The target is Holliday junction resolvase.

Target sequence: MGRSMRSAKAAGAKFERDVADYLAAKVDDRIDRRVKAGAKDRGDIGGVRLHGQRVVVECKNVATMSLPQWTREAQIEASNDGALVGVVVHKRHGTGDVGKQWVSMTLDDLVAILTGEKVVH

Starting binder sequence: SEEEEEEIAEVAQDVLDEADEKGYEDDIPKYFEVLFPLLLEETRPFFKSEEEARKFLRKRIDRYLKKPIYKDVAEFVLSVLREAAANQ

Predicted starting complex, target first:
């Protein structure tokens, strides 16, 4: 038994809106929760920057963890957009405080944040 | 099987989304009061009686609430559904 297409869409959109609103309030009021199209675009939060470089933020409201897939997707989008790094903000069920949601990334992503340069392999 | 895991994940997602919607997200004991009937509905078919299903759930919820483990709520729900589905 799966949830309806509309219900699943609403749950993901609400989480993305909550995260975008939190970032706009805490980081930069130009951060925008608008996405263009498709599932990839629904995960995008625009306007996130670290010292002038783009940071891709993906949002996931999914019970089953899939960190390898999620971080790979965020990194590919970051590469396509010329961003420094891509990170995944994902829902902690039973926790409504947006600031307490998890953020996942690879260690290479963290190094990029700390140094301002992508890790080259 | 992969089909069974996908089904369990879908059920878990539905249960968790409904529990989140009904409130008490930042009060874990009360959140579990909302969660209990939802989990009972999904696990009931794997037990001989409703009483057995309730006992199964109460024991695991009480243990989680008394001695928090590293599992977050979503992982707890997934594990309970897996264990119930494996019950013969």

All structures and binding changes here are computed predictions, not measurements.

## Trial 1: Q13T, D17N, R58K

In the binder's helix 1, Q13 touches target V62 and hydrogen-bonds to the target A63 backbone, while D17 rests against target A11. R58, in helix 3, has no steady contact.

Together, the substitutions produce a predicted gain in binding and become the baseline. T13 keeps glutamine's contacts, and N17 adds hydrogen bonds to target N61 and H93. Its amide can donate as well as accept hydrogen bonds, which may help, though no substitution is isolated.

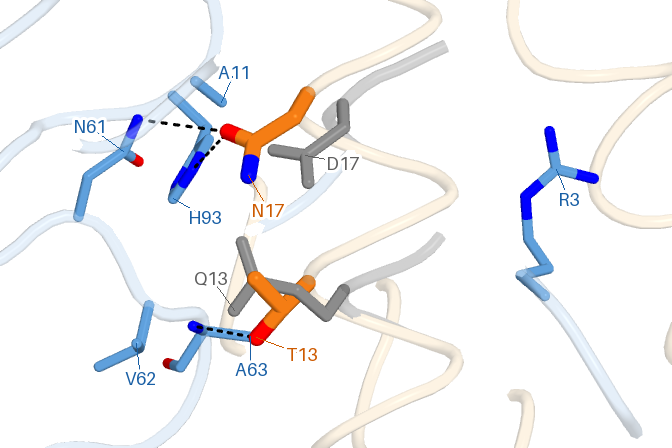
Q13T and D17N (old side chains gray, new orange) with target A11, N61, V62, A63 and H93 (blue). These views use one predicted model apiece and draw its polar contacts as dashes; the text counts only contacts that most of the models share.

## Trial 2: E4L, E10D

Neither helix 1 glutamate holds a target contact. Following the substitutions, the binder is predicted to bind more strongly, and both carry forward. L4 and D10 also lack steady contacts, so the interface does not explain the gain.

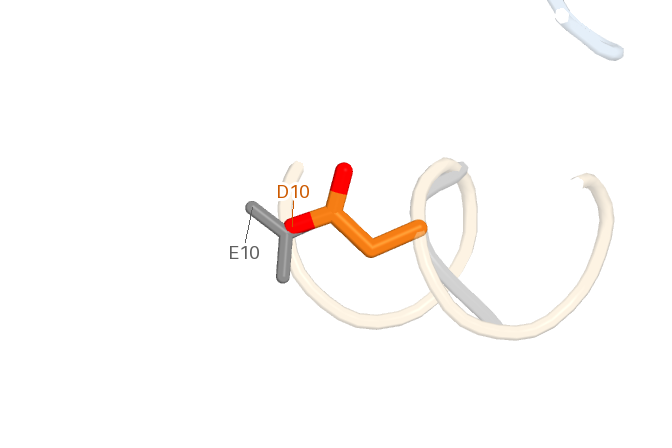
E10D, with no target residue close enough to draw.

## Trial 3: D14W, E18Q, E25Y

In helix 1, D14 touches target R3 and E18 forms a salt bridge with it. The binder's loop residue E25 pairs with target K91 and lies along target G94 to G96.

Relative to the baseline, these substitutions make a poorer predicted binder and are dropped. W14 contacts target R3 and S7, and Y25 still lines the loop, but both salt bridges disappear. Removing three carboxylates near basic target residues probably costs more than the rings return.

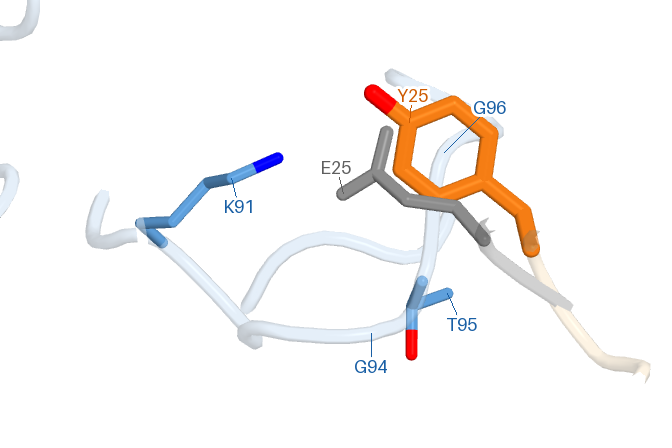
E25Y with target K91, G94, T95 and G96.

## Trial 4: F32A, S79A

Binder F32 (helix 2) and S79 (helix 4) make no lasting target contact. Predicted affinity worsens sharply, and the baseline stands.

Neither alanine engages the target, yet N17 loses its hydrogen bond to target H93, and the salt bridge to target K91 passes from E25 to D20. The effect appears indirect and cannot be assigned to either substitution.

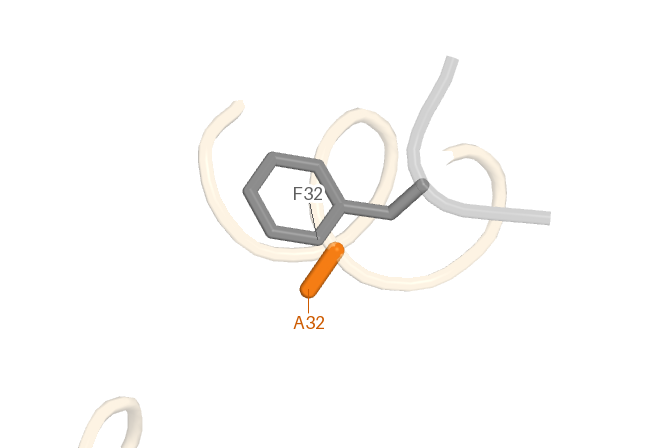
F32A, with no target residue in drawing range.

## Trial 5: E18A, D20E, L38Y

Binder E18 pairs with target R3, which L38 in helix 2 only grazes. D20, in helix 1, sits against target H93 and hydrogen-bonds to the target G94 backbone.

Think of this set as a large downgrade to predicted binding; it is not kept. A18 and Y38 have no steady contacts, and E20 bonds to target H93 instead of G94. The lost salt bridge may contribute, as may an acid too long for the backbone bond.

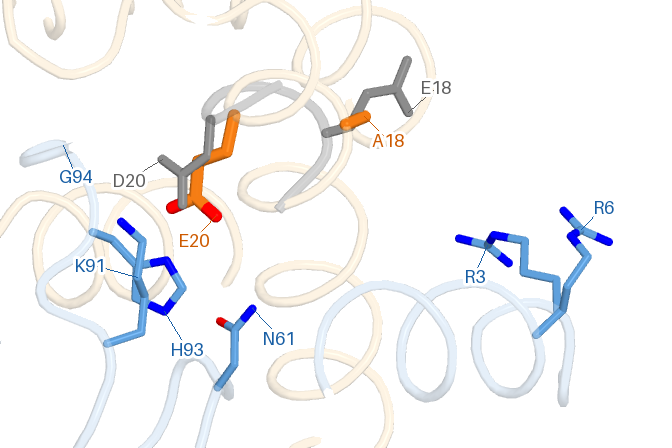
D20E and E18A with target residues including R3, K91, H93 and G94.

## Trial 6: A9G, F32A

A9, in helix 1, brushes target A63 and T64, while binder F32 has no steady partner. Set against the baseline, the variant is an equivalent binder in the prediction and is not adopted.

G9 keeps the same faint contacts. F32A is tolerated here, suggesting that the loss in trial 4 involves S79A, alone or in combination.

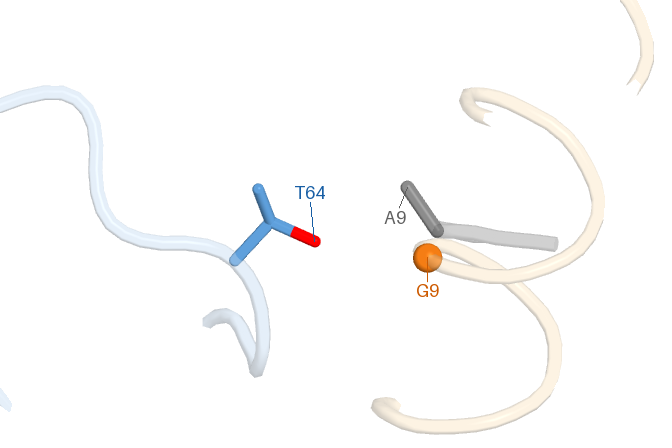
A9G beside target T64.

## Trial 7: N17S, E21D

Binder N17 touches target A11 and hydrogen-bonds to target N61 and H93. E21, a turn further along helix 1, has no stable contact. Introduced into the baseline, the pair produces a loss in predicted binding and is set aside.

S17 keeps only the bond to target N61. D21 gains a salt bridge to target K14, but E25 loses its own to target K91, possibly an unfavorable trade.

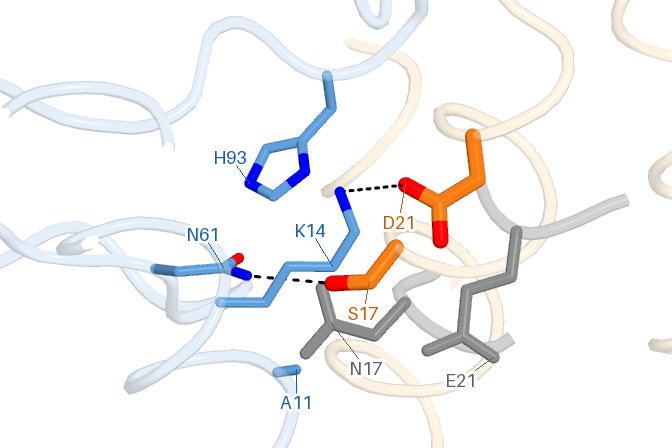
N17S and E21D with target A11, K14, N61 and H93.

## Trial 8: N17S, A74S

Binder N17 again starts out contacting target A11, N61 and H93, and A74 in helix 4 rests on target A63. Following these substitutions, the binder is expected to bind more strongly, and both join the baseline.

S17 now touches target S7, and S74 stays on target A63. Binder D10 and D14 reach target M5, and D14 forms a salt bridge with target R3. Closer engagement of the target's N-terminal segment may explain the gain. Given trial 7, N17S cannot be credited alone.

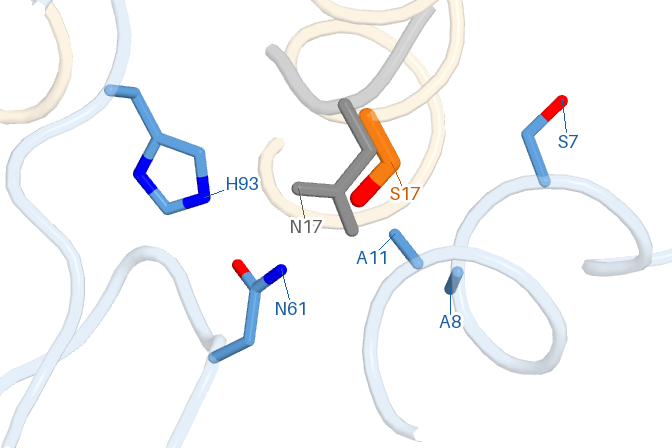
N17S with target S7, A8, A11, N61 and H93.

## Trial 9: F32A, K66N, P68G

Binder F32, K66 (helix 3) and P68 (the following loop) all lack steady target contacts. The substitutions make a much poorer modelled binder than the baseline and are discarded.

The new residues add no contacts, while D10 and D14 leave target M5 and D14 loses its salt bridge. Altered packing or a looser loop within the binder might shift helix 1.

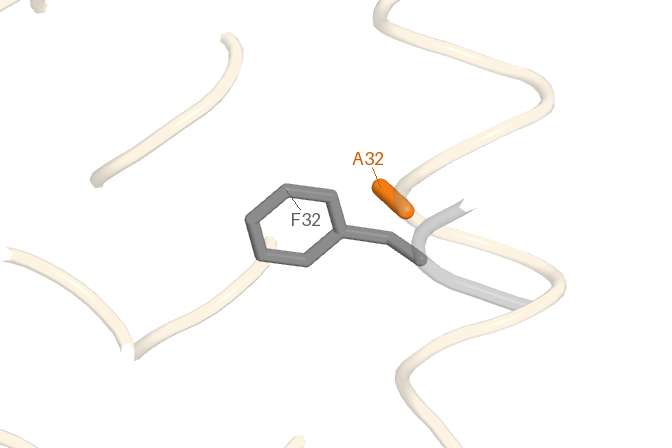
F32A, with no target residue near enough to show.

## Trial 10: D10N, T13W, F46D

Binder D10 touches target M5, T13 meets target V62 and the A63 backbone, and F46 in helix 2 touches target M1. Computed affinity falls steeply, so the baseline is retained.

The variant cannot be placed reliably on the target, leaving its contacts unknown. Tryptophan may be too bulky at position 13, but either other substitution could contribute.

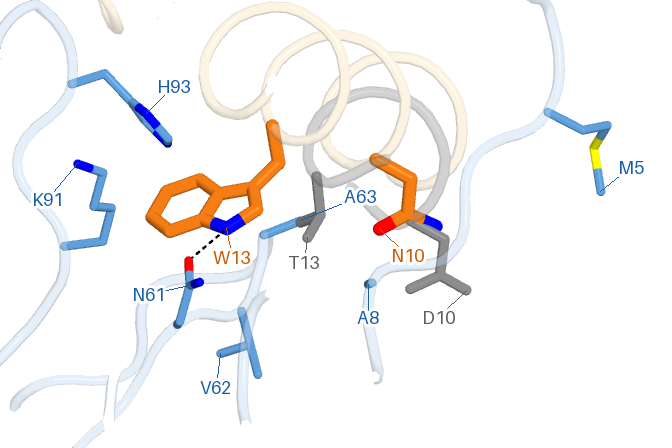
T13W and D10N with target residues including M5, V62 and A63.

## Trial 11: R44K, F76L

Neither R44 (helix 2) nor F76 (helix 4) consistently touches the target. Think of the pair as neutral for predicted binding; it is not carried forward. K44 and L76 also stay off the interface, and preserving charge and hydrophobicity probably makes them tolerable.

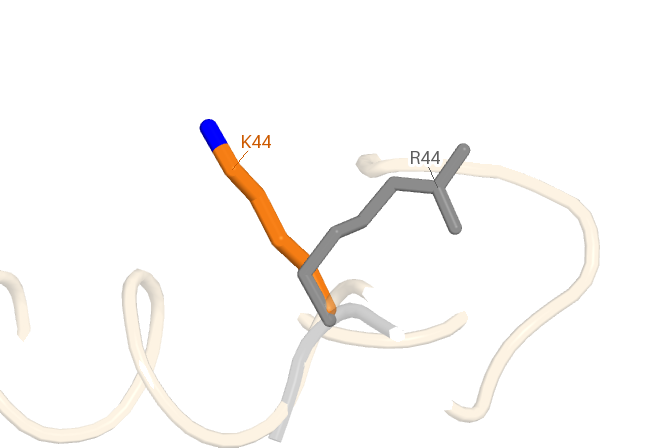
R44K, with no target residue in drawing range.

## Trial 12: P37D, L57I

Binder P37 (helix 2) and L57 (helix 3) have no regular target partners. Set against the baseline, this variant is a far weaker predicted binder and is dropped.

Neither new residue engages the target, but D14 loses hydrogen bonds to the backbone of target S7 and A8. A change in the binder's helix packing could be responsible.

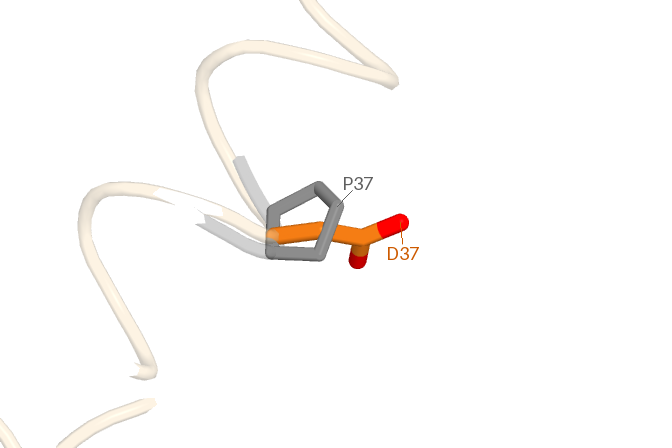
P37D, with the old binder laid onto the new pose and no target residue close enough to draw.

## Trial 13: K55A, K71P

K55 lies in binder helix 3 and K71 in the loop before helix 4, both without steady target contacts. Introduced into the baseline, the substitutions produce a gain in predicted binding and are kept.

Both sites remain off the interface, and D14 adds packing against target S7. Proline might stiffen the loop, or shedding positive charge might suit this basic site, but the contacts explain little.

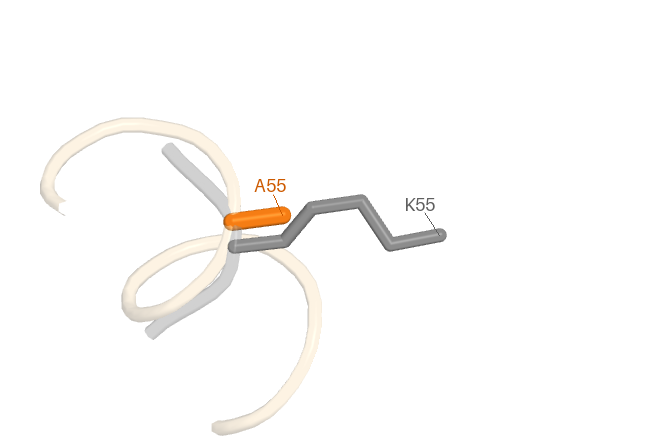
K55A, with no target residue near enough to show.

## Trial 14: E18W, E21S

Binder E18 forms a salt bridge with target R3, and E21 skims target S7. Following the substitutions, the binder is predicted to bind more weakly, and neither is kept.

W18 and S21 hold no steady contacts, and D10 and D14 slip off target M5. As in trials 3 and 5, losing the charge at position 18 is a plausible cause.

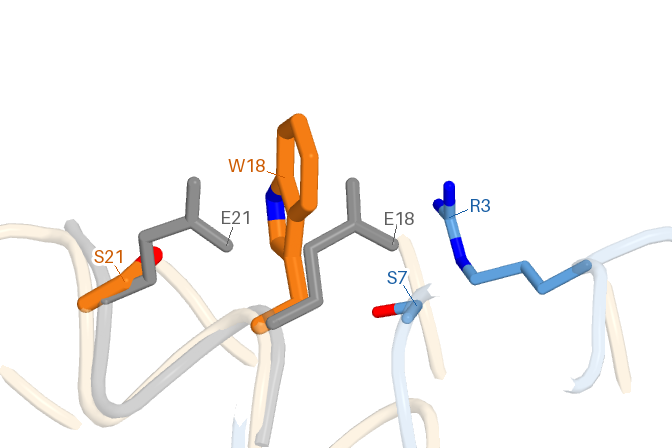
E18W and E21S with target R3 and S7.

## Trial 15: D14M, E21K

Binder D14 now pairs with target R3, touches target M5 and hydrogen-bonds to the backbone of target R6, S7 and A8. E21 lightly contacts target S7. Relative to the baseline, the substitutions make a far poorer predicted binder and are rejected.

M14 merely rests against target S4 and S7. Aspartate probably caps the start of the target's helix by accepting bonds from backbone NH groups, a role methionine fills poorly. K21, with no steady contact, may add charge repulsion.

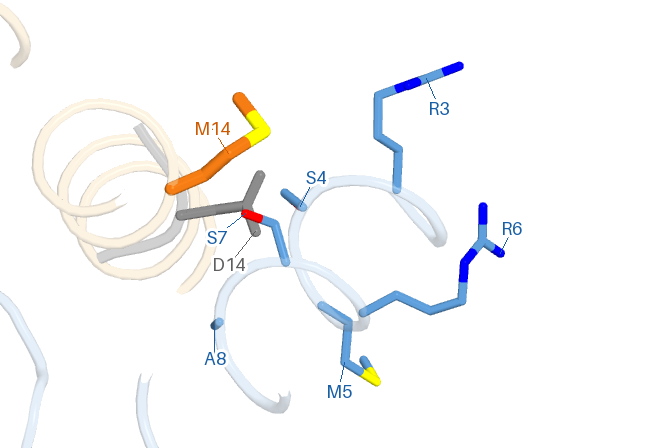
D14M with target R3 through A8.

## Trial 16: V15I, Y31R

V15 in helix 1 touches target R3, and Y31 in helix 2 lies against target G94. Predicted affinity worsens greatly, and the baseline stands.

No dependable bound arrangement emerges. Arginine may be a poor replacement for a ring lying on glycine, particularly near target K91, although V15I cannot be excluded.

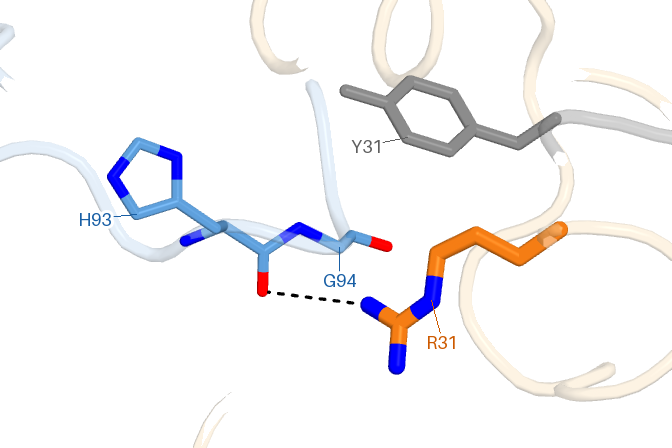
Y31R with target H93 and G94.

## Trial 17: A12Q, L78F

A12 in helix 1 just reaches target A63, which L78 in helix 4 packs against. Think of this pair as a major downgrade to predicted binding; it is not adopted.

The binder's placement is too uncertain to assign contacts. Both side chains grow, so crowding around target A63 is plausible.

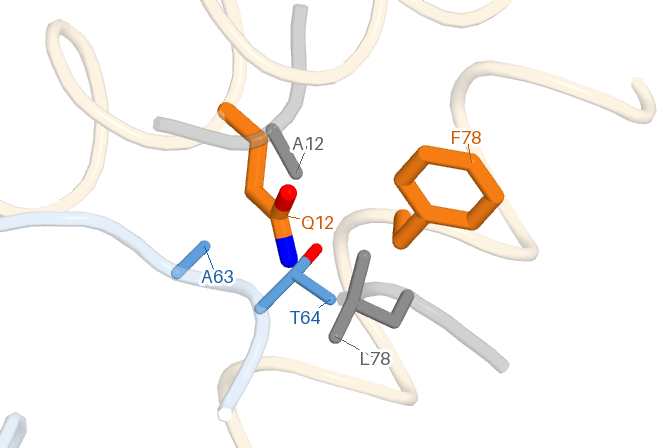
A12Q and L78F with target A63 and T64.

## What the predictions favor

The best design comes from trial 13 and carries E4L, E10D, Q13T, D17S, K55A, R58K, K71P and A74S. It is predicted to bind far better than the start, with a confidently modelled interface.

Final binder sequence: SEELEEEIADVATDVLSEADEKGYEDDIPKYFEVLFPLLLEETRPFFKSEEEARAFLKKRIDRYLKKPIYPDVSEFVLSVLREAAANQ

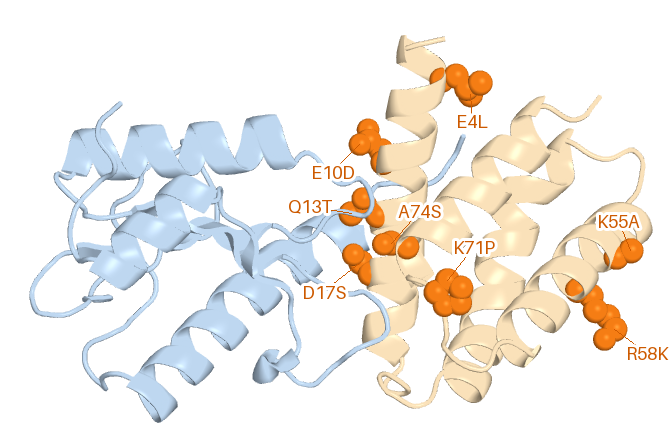
The final complex, with the target pale blue, the binder pale orange and side chains that differ from the start as orange spheres.

Every trial combines substitutions, so preferences at single positions are inferences. The predictions favor an acidic face toward the target's N-terminal segment: D14 bonds to the backbone of target R6 to A8, and joins E18 and E42 in pairing with target R3. A small polar residue suits position 17, depending on the accompanying substitutions.

Along target K91 to G96, they favor binder D20 and D26 for backbone hydrogen bonds, E25 for the salt bridge and Y31 for packing. Around target V62 and A63, they favor compact T13 and S74, with leucines at 16 and 78.

The predictions argue against removing the acids at binder positions 14, 18 and 25, lengthening D20, placing arginine at 31, or adding bulk at 12, 13 and 78. Positions off the interface also need care, since changes there accompany both gains and large losses in predicted binding.